The target is the macrocin-O-methyltransferase TylF from Stella humosa.

Target sequence: MHSLESLRWTENLLVHHAFEISQLDGDYLEFGVFRGSSFIQAYFSAMQIVAGFLGGRWDAAGGKDDPTDMSKVWARQQWEQMRFIAFDSFSGVPKPGKIDSILPIFREGAYAAPRDEFLKELRKVGVDLDKVRIVEGFYEQSLTPEAAARLELKRIAVVHIDSDLYESAKQALAFCTPYFRDGTIVIFDDWFQFRGNPQLGEQRAFNEWRAAHPEWLVQDYLTEGSFRKAFILSQPV

Starting minibinder: KMTKDEAFDEFARIFGEQARKFDEKLEKILEKEKKGGDKDTEEEIEELYDEYQKDNIELNKEFNKEYKKASQ

Here is the predicted structure of the unmutated complex.
């Protein structure tokens, strides 16, 4: 049953729509992959969008070379370049800081899943591992400019932050900032954690980021389920 | 021997057929439920999703093989 949930990518509309808005232009980054459910859903959502462009599904208006729509050549090129990058300690959450320790559920080591289990799930469903990159470790140590250089990271289509804790979300945002592009979608899996308190968790991290980066136009995009929220990042014209 | 374009086109064709068949079967199950037919539709829906996802996995694996061959 749980592996079926990891394969219900048609039911995860937020990530699917994020790839549509970003036009598959860049890498997919996920911070906090656990056993790989949402990571797998993102992979198959991107595949389905590529298939749709190639099969002419975006051609509903008799579309030709509409510069606002993806072309067959563009979709193929984006798939060839696109990587799916997983960031996880595979050792559970780090020791919480003062803000995060308000809730006792966030104990050190919670939510651990082995790297080999993650990879096994990907192989089980046929994810092309040549397109997958893994950055293992706690974010204080793993999210470095050297890591980004080794990845040859250039632009982000979609970043999915699934790391409950304020400190983890803050670190992920800082790491990604140089690679945000016009149209990048940022998804927070736990936006409404802490009973929706905006001074905690992912909301606090992003509100601080917004205050520090007024050069970005930030648009609320979509809420999905109880906790997930997405934003569109735009550059001024 | 397939080109990259031909591999993508074949993938898109088969995927579209799988999605259409899934939609047709789901519509029939939901119409039966609405008309007061067999009440065990939750299991039918779960089985339909399982079949669809299994078909998608097999298609993706075949596409990956053909696409990599075309890239050589």

All structures and binding changes described here are computational predictions, not measurements.

## Design 1

F15Y/L26H gives a large predicted gain. On the binder's first helix, Y15 keeps the ring contact with target Q48, reaches target A51 and hydrogen bonds to target E11. Binder position 26 makes no lasting contact either way, so the tyrosine is the likelier contributor. Both substitutions carry forward into the incumbent, the best design so far.

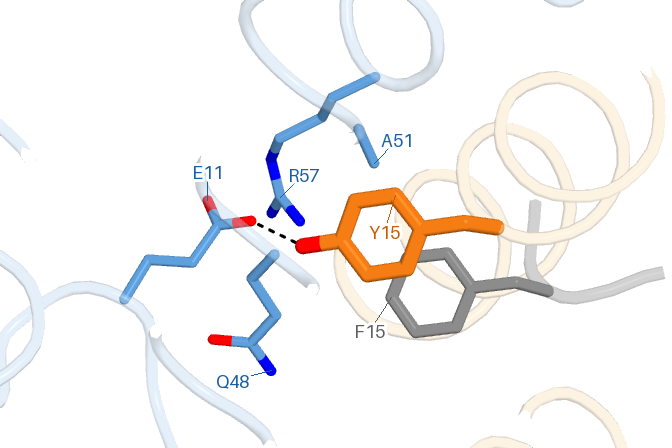
F15Y, with the old side chain gray, the new one orange, and target E11, Q48, A51 and R57 blue. In every panel, a dashed line is a polar contact in that particular model; some don't hold up in repeat predictions, and the text doesn't count them.

## Design 2

With Y49W/Q53D, on the second helix, predicted affinity falls. Binder W49 lies against target R8 and T10 as the tyrosine did. Binder D53 gains a salt bridge to target R8 but gives up a hydrogen bond to its backbone and packing against target W9, apparently a poor exchange. The incumbent stays.

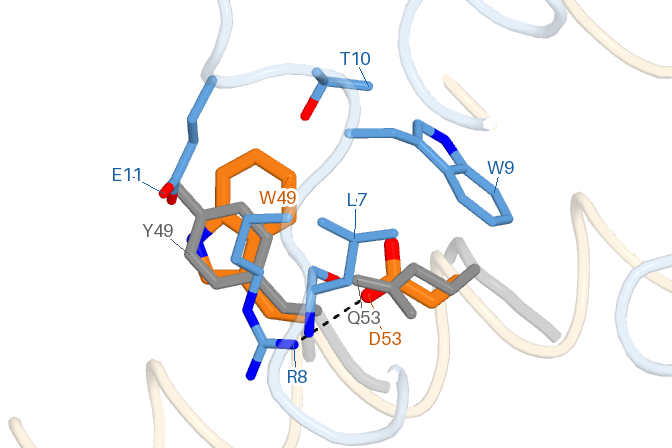
Y49W/Q53D beside target R8, W9 and T10.

## Design 3

D5Q/A12V/F63D brings a large predicted loss and is dropped. In the incumbent, binder D5 pairs with target R76, A12 sits against target A51 and L54, and F63 covers target M47. The variant cannot be placed reliably, so crowding by valine or a carboxylate beside methionine are only possible explanations.

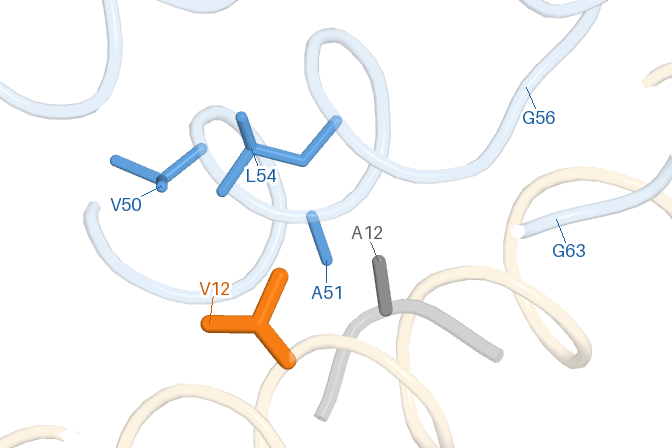
A12V near target V50, A51 and L54.

## Design 4

After F11T/R13Y/A19G, predicted binding is much weaker. Threonine loses binder F11's hold on target M47 and A51, glycine only grazes target R57 where alanine packed, and binder position 13 stays unengaged. Removing the ring from a hydrophobic patch is the likeliest cost. Nothing is kept.

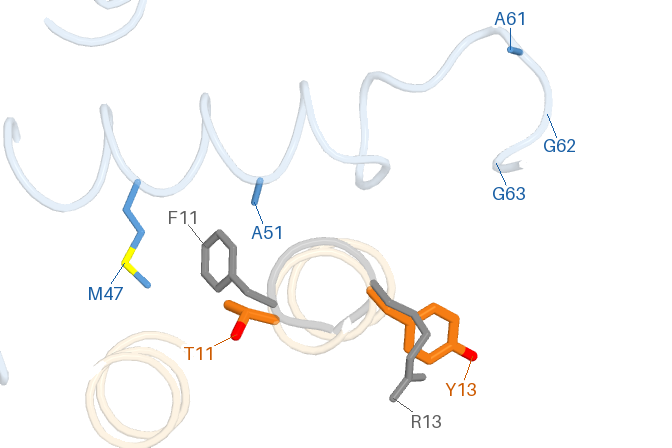
F11T/R13Y with target residues including M47 and A51.

## Design 5

F11E/Y67M makes the modelled interface deteriorate. The binder's new glutamate still reaches target M47 but loses A51, and its charge probably suits this nonpolar surface poorly. Binder position 67 only brushes target E80, before and after. The incumbent stands.

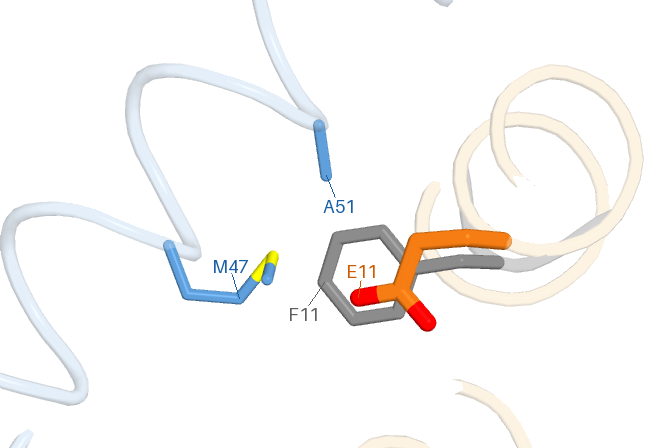
F11E beside target M47 and A51.

## Design 6

With F8Y/A12G/G16V, predicted affinity rises. The binder shifts, and its Y8 keeps target L54 and R76 while trading V50 and W79 for packing and a hydrogen bond with E80. Binder G12 loosens contact with target A51 and L54, whereas V16 now rests against target G55 and R57. Redistributing bulk along the first helix may let it settle differently. All three substitutions enter the incumbent.

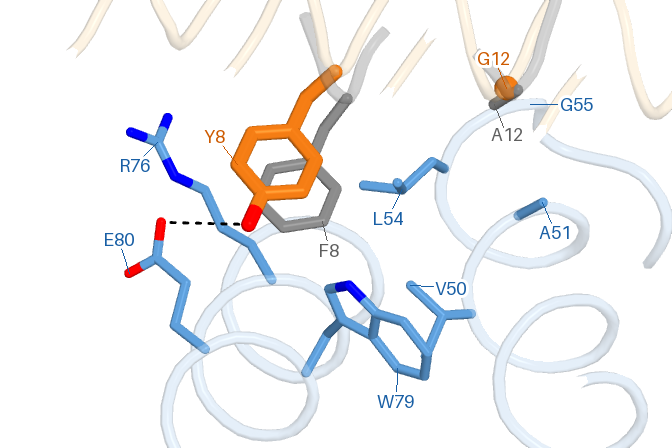
F8Y/A12G among target A51, L54, R76, W79 and E80.

## Design 7

I45V/N56D/N60H yields a predicted loss and is set aside. Binder position 45 remains off the interface, while D56 exchanges packing against target M47 for hydrogen bonds to target W9 and Q48. Binder H60 retains target Y43, F44 and M47 but lacks asparagine's hydrogen bond to the backbone of target G126. The new bonds seem not to repay the lost contacts.

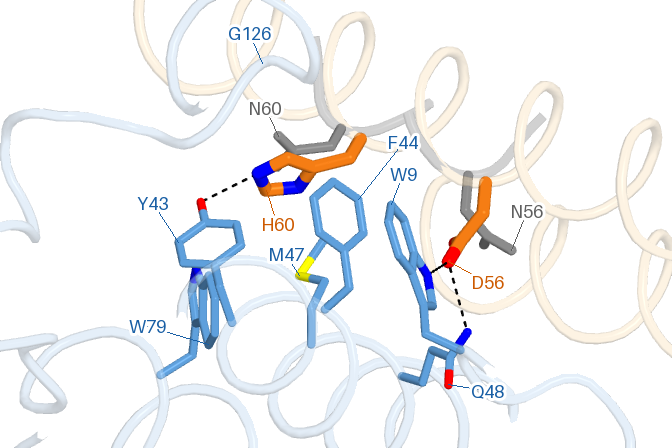
N56D/N60H with target W9, Y43, M47, Q48 and G126.

## Design 8

Under Y8V/N60H, the modelled interaction gets much weaker. Binder V8 holds only target L54, losing R76 and E80, as one might expect of a short side chain without a hydroxyl. Binder H60 again misses the target G126 backbone and trades target M47 for W79. Both substitutions may contribute, and neither is kept.

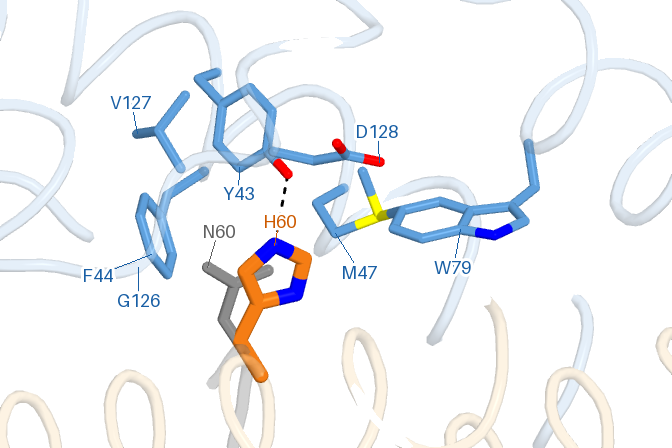
N60H among target Y43, F44, M47, W79 and G126.

## Design 9

K4R/E51D/Q53K leaves predicted binding about the same. Binder positions 4 and 51 have little or no contact in either form. Binder K53 replaces hydrogen bonds to the backbone of target L7 and R8 with packing against target W9, perhaps an even trade. The incumbent is retained.

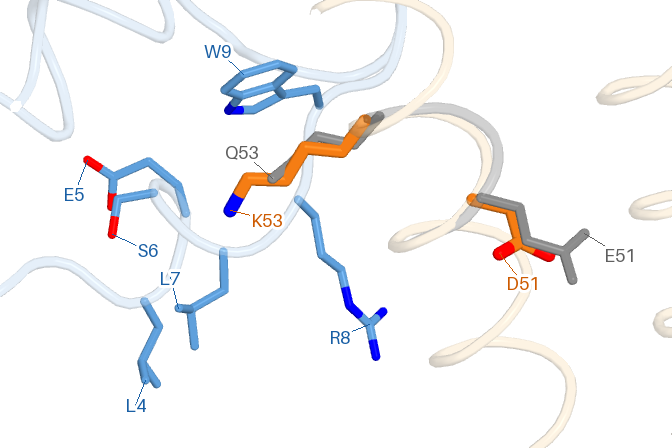
E51D/Q53K near target L7, R8 and W9.

## Design 10

With Y15F/Y52Q, predicted affinity hardly moves, and the incumbent stays. Binder F15 preserves the packing against target Q48, A51 and G52 but drops the tyrosine's hydrogen bond, by now made to target R57. Binder position 52 skims target Q48 either way. In this pose, the ring at position 15 seems to matter more than its hydroxyl.

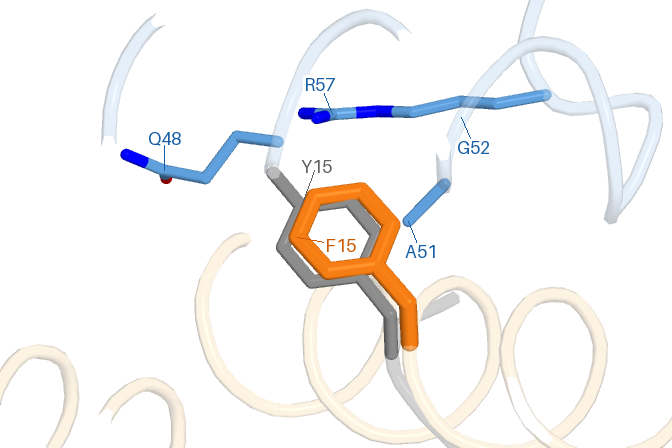
Y15F with target Q48, A51, G52 and R57.

## Design 11

E27G/Y52F/K68Y produces no clear predicted change. Binder position 27 is off the interface and 52 remains marginal. Binder Y68 replaces salt bridges to target D128 and D130 with packing against both and a hydrogen bond to D128, which may compensate for the lost charge. The substitutions are not adopted.

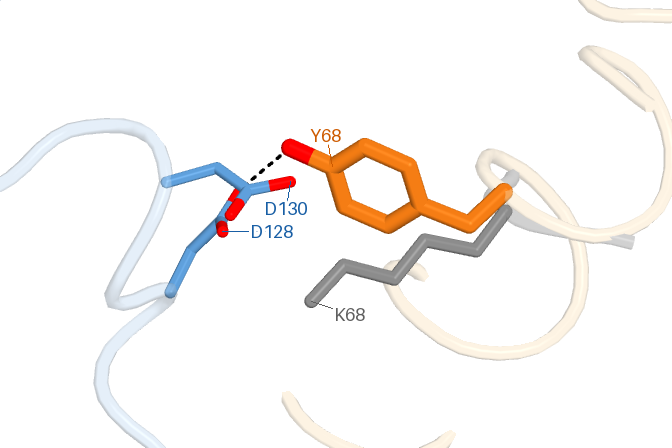
K68Y beside target D128 and D130.

## Design 12

With A19Y/D23K/L30R, the modelled interface improves. Where alanine scarcely reached target R57, binder Y19 packs against and hydrogen bonds to both target E11 and R57. The charge reversal at binder position 23 switches its salt bridge from target R57 to E11, while binder R30 finds no stable partner. Tyrosine and lysine plausibly work together on these charged loop residues. This becomes the incumbent.

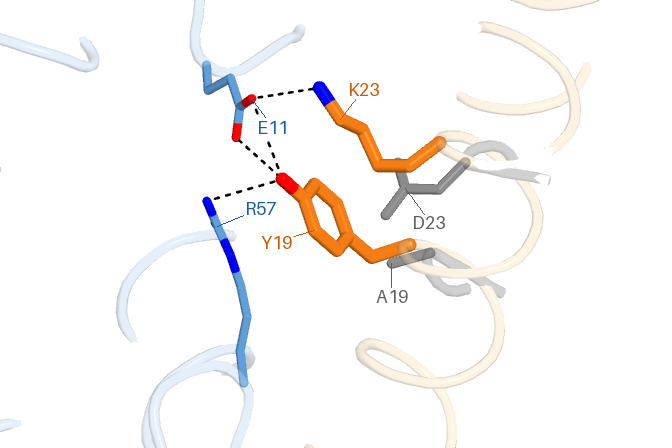
A19Y/D23K with target E11 and R57.

## Design 13

K4R/I57L/Y67F makes predicted affinity fall sharply and is discarded. Binder I57 had fitted against target W9 and V125, and Y67 had hydrogen bonded to target E80. K4R was tolerated in design 9, so suspicion falls on leucine's different branching and the missing hydroxyl, but the variant's placement is too uncertain to tell.

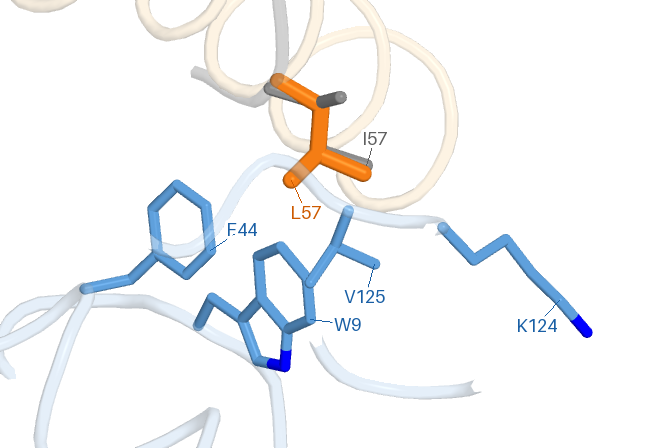
I57L laid onto the incumbent's pose, near target W9, F44 and V125.

## Design 14

After Y8W/H26N/K68Y, predicted binding is weaker. The pose shifts as binder W8 leaves target R76 and E80 for the hydrophobic patch around M47, A51 and L54, and binder F11 loses those same partners. The larger ring apparently displaces its neighbour. Binder N26 only grazes target L13, and Y68 trades its salt bridges for contact with target D128. The incumbent holds.

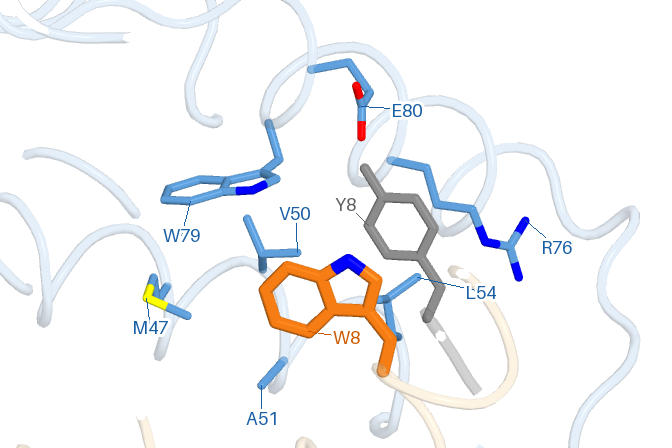
Y8W among target M47, A51, L54, W79 and E80.

## Design 15

F11D/Y15L/K68V gives a large predicted loss and is dropped. It removes two binder rings that cover the target helix from M47 to L54, along with the lysine that pairs with target D128 and D130. Any of these could matter, and no dependable model of the complex emerges to separate them.

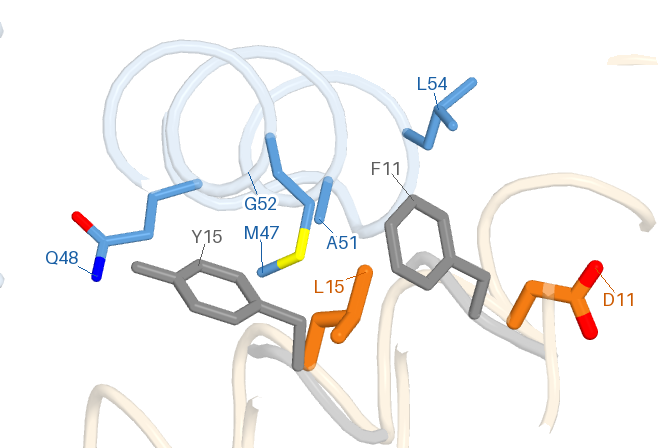
F11D/Y15L laid onto the incumbent's pose, with target M47, Q48, A51 and L54.

## Design 16

With E46N/K61Q/K68T, the modelled interaction gets far weaker. In the incumbent, binder E46 is peripheral, K61 hydrogen bonds to the target K124 backbone and lies against G126, and K68 bridges the two target aspartates. Losing both lysines near an acidic patch may be costly, though the variant's binding mode is unresolved. Nothing carries forward.

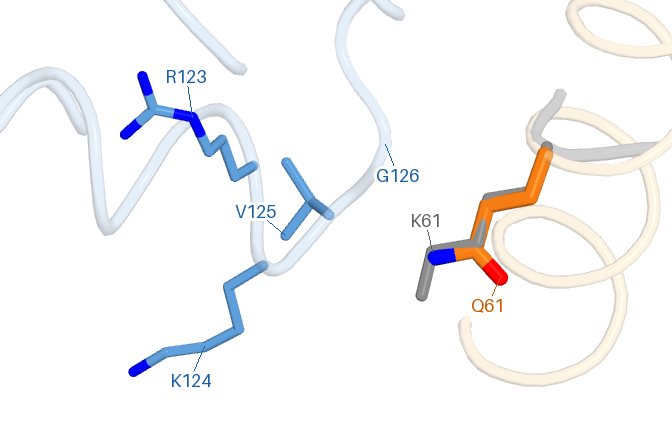
K61Q laid onto the incumbent's pose, beside target K124, V125 and G126.

## Design 17

F11I/D50W/F63W makes the modelled interface deteriorate markedly. Binder I11 loses contact with target M47, A51 and L54, and W50 forfeits the salt bridge to target R8. Binder W63 takes over the vacated hydrophobic patch, but covering it from the second helix apparently cannot offset the losses. The incumbent remains.

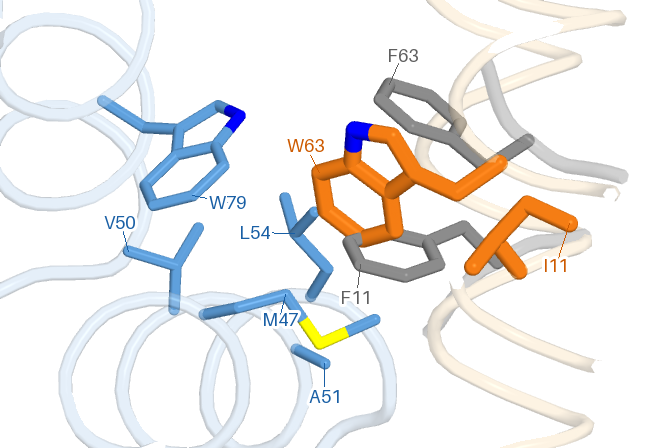
F11I/F63W with target M47, A51, L54 and W79.

## What this target wants

The best overall is design 12, which carries F8Y/A12G/F15Y/G16V/A19Y/D23K/L26H/L30R. Its interface is confidently modelled and represents a large predicted gain over the start.

Final sequence: KMTKDEAYDEFGRIYVEQYRKFKEKHEKIREKEKKGGDKDTEEEIEELYDEYQKDNIELNKEFNKEYKKASQ

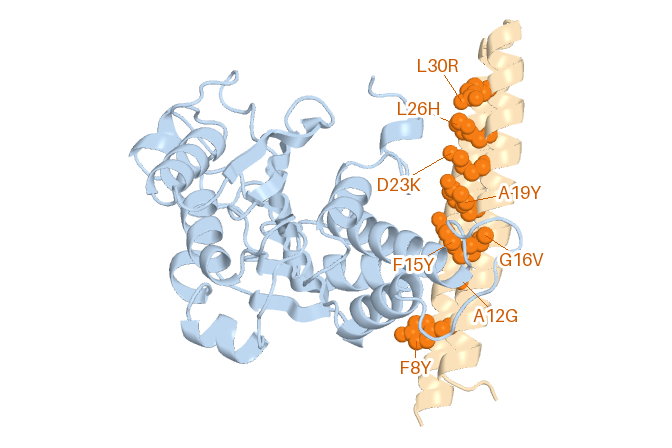
The final complex, with the target pale blue, the binder pale orange and side chains changed from the start as orange spheres.

On the binder's first helix, the predictions favor a row of aromatic rings: Y8 reaching target E80, F11 covering target M47, A51 and L54, tyrosine or phenylalanine at 15 against target Q48, and Y19 engaging target E11 and R57. Binder G12, V16 and K23 accompany the predicted gains, though none is tested alone.

On the second helix, they favor keeping the binder's amides N56 and N60 near target F44 and M47, with N60 also bonded to the target G126 backbone. The best design also keeps binder I57 against target W9 and V125, D50 paired with target R8, K61 at the target K124 backbone and Y67 bonded to target E80. Binder position 68 appears to need a side chain able to reach and bond with the target's D128 and D130 patch, as lysine or tyrosine can.

The predictions disfavor smaller or acidic replacements for binder F11, valine or tryptophan at 8, histidine at 60, aspartate at 53, 56 or 63, and short side chains at 68. Because substitutions always come in groups, each of these preferences is an inference.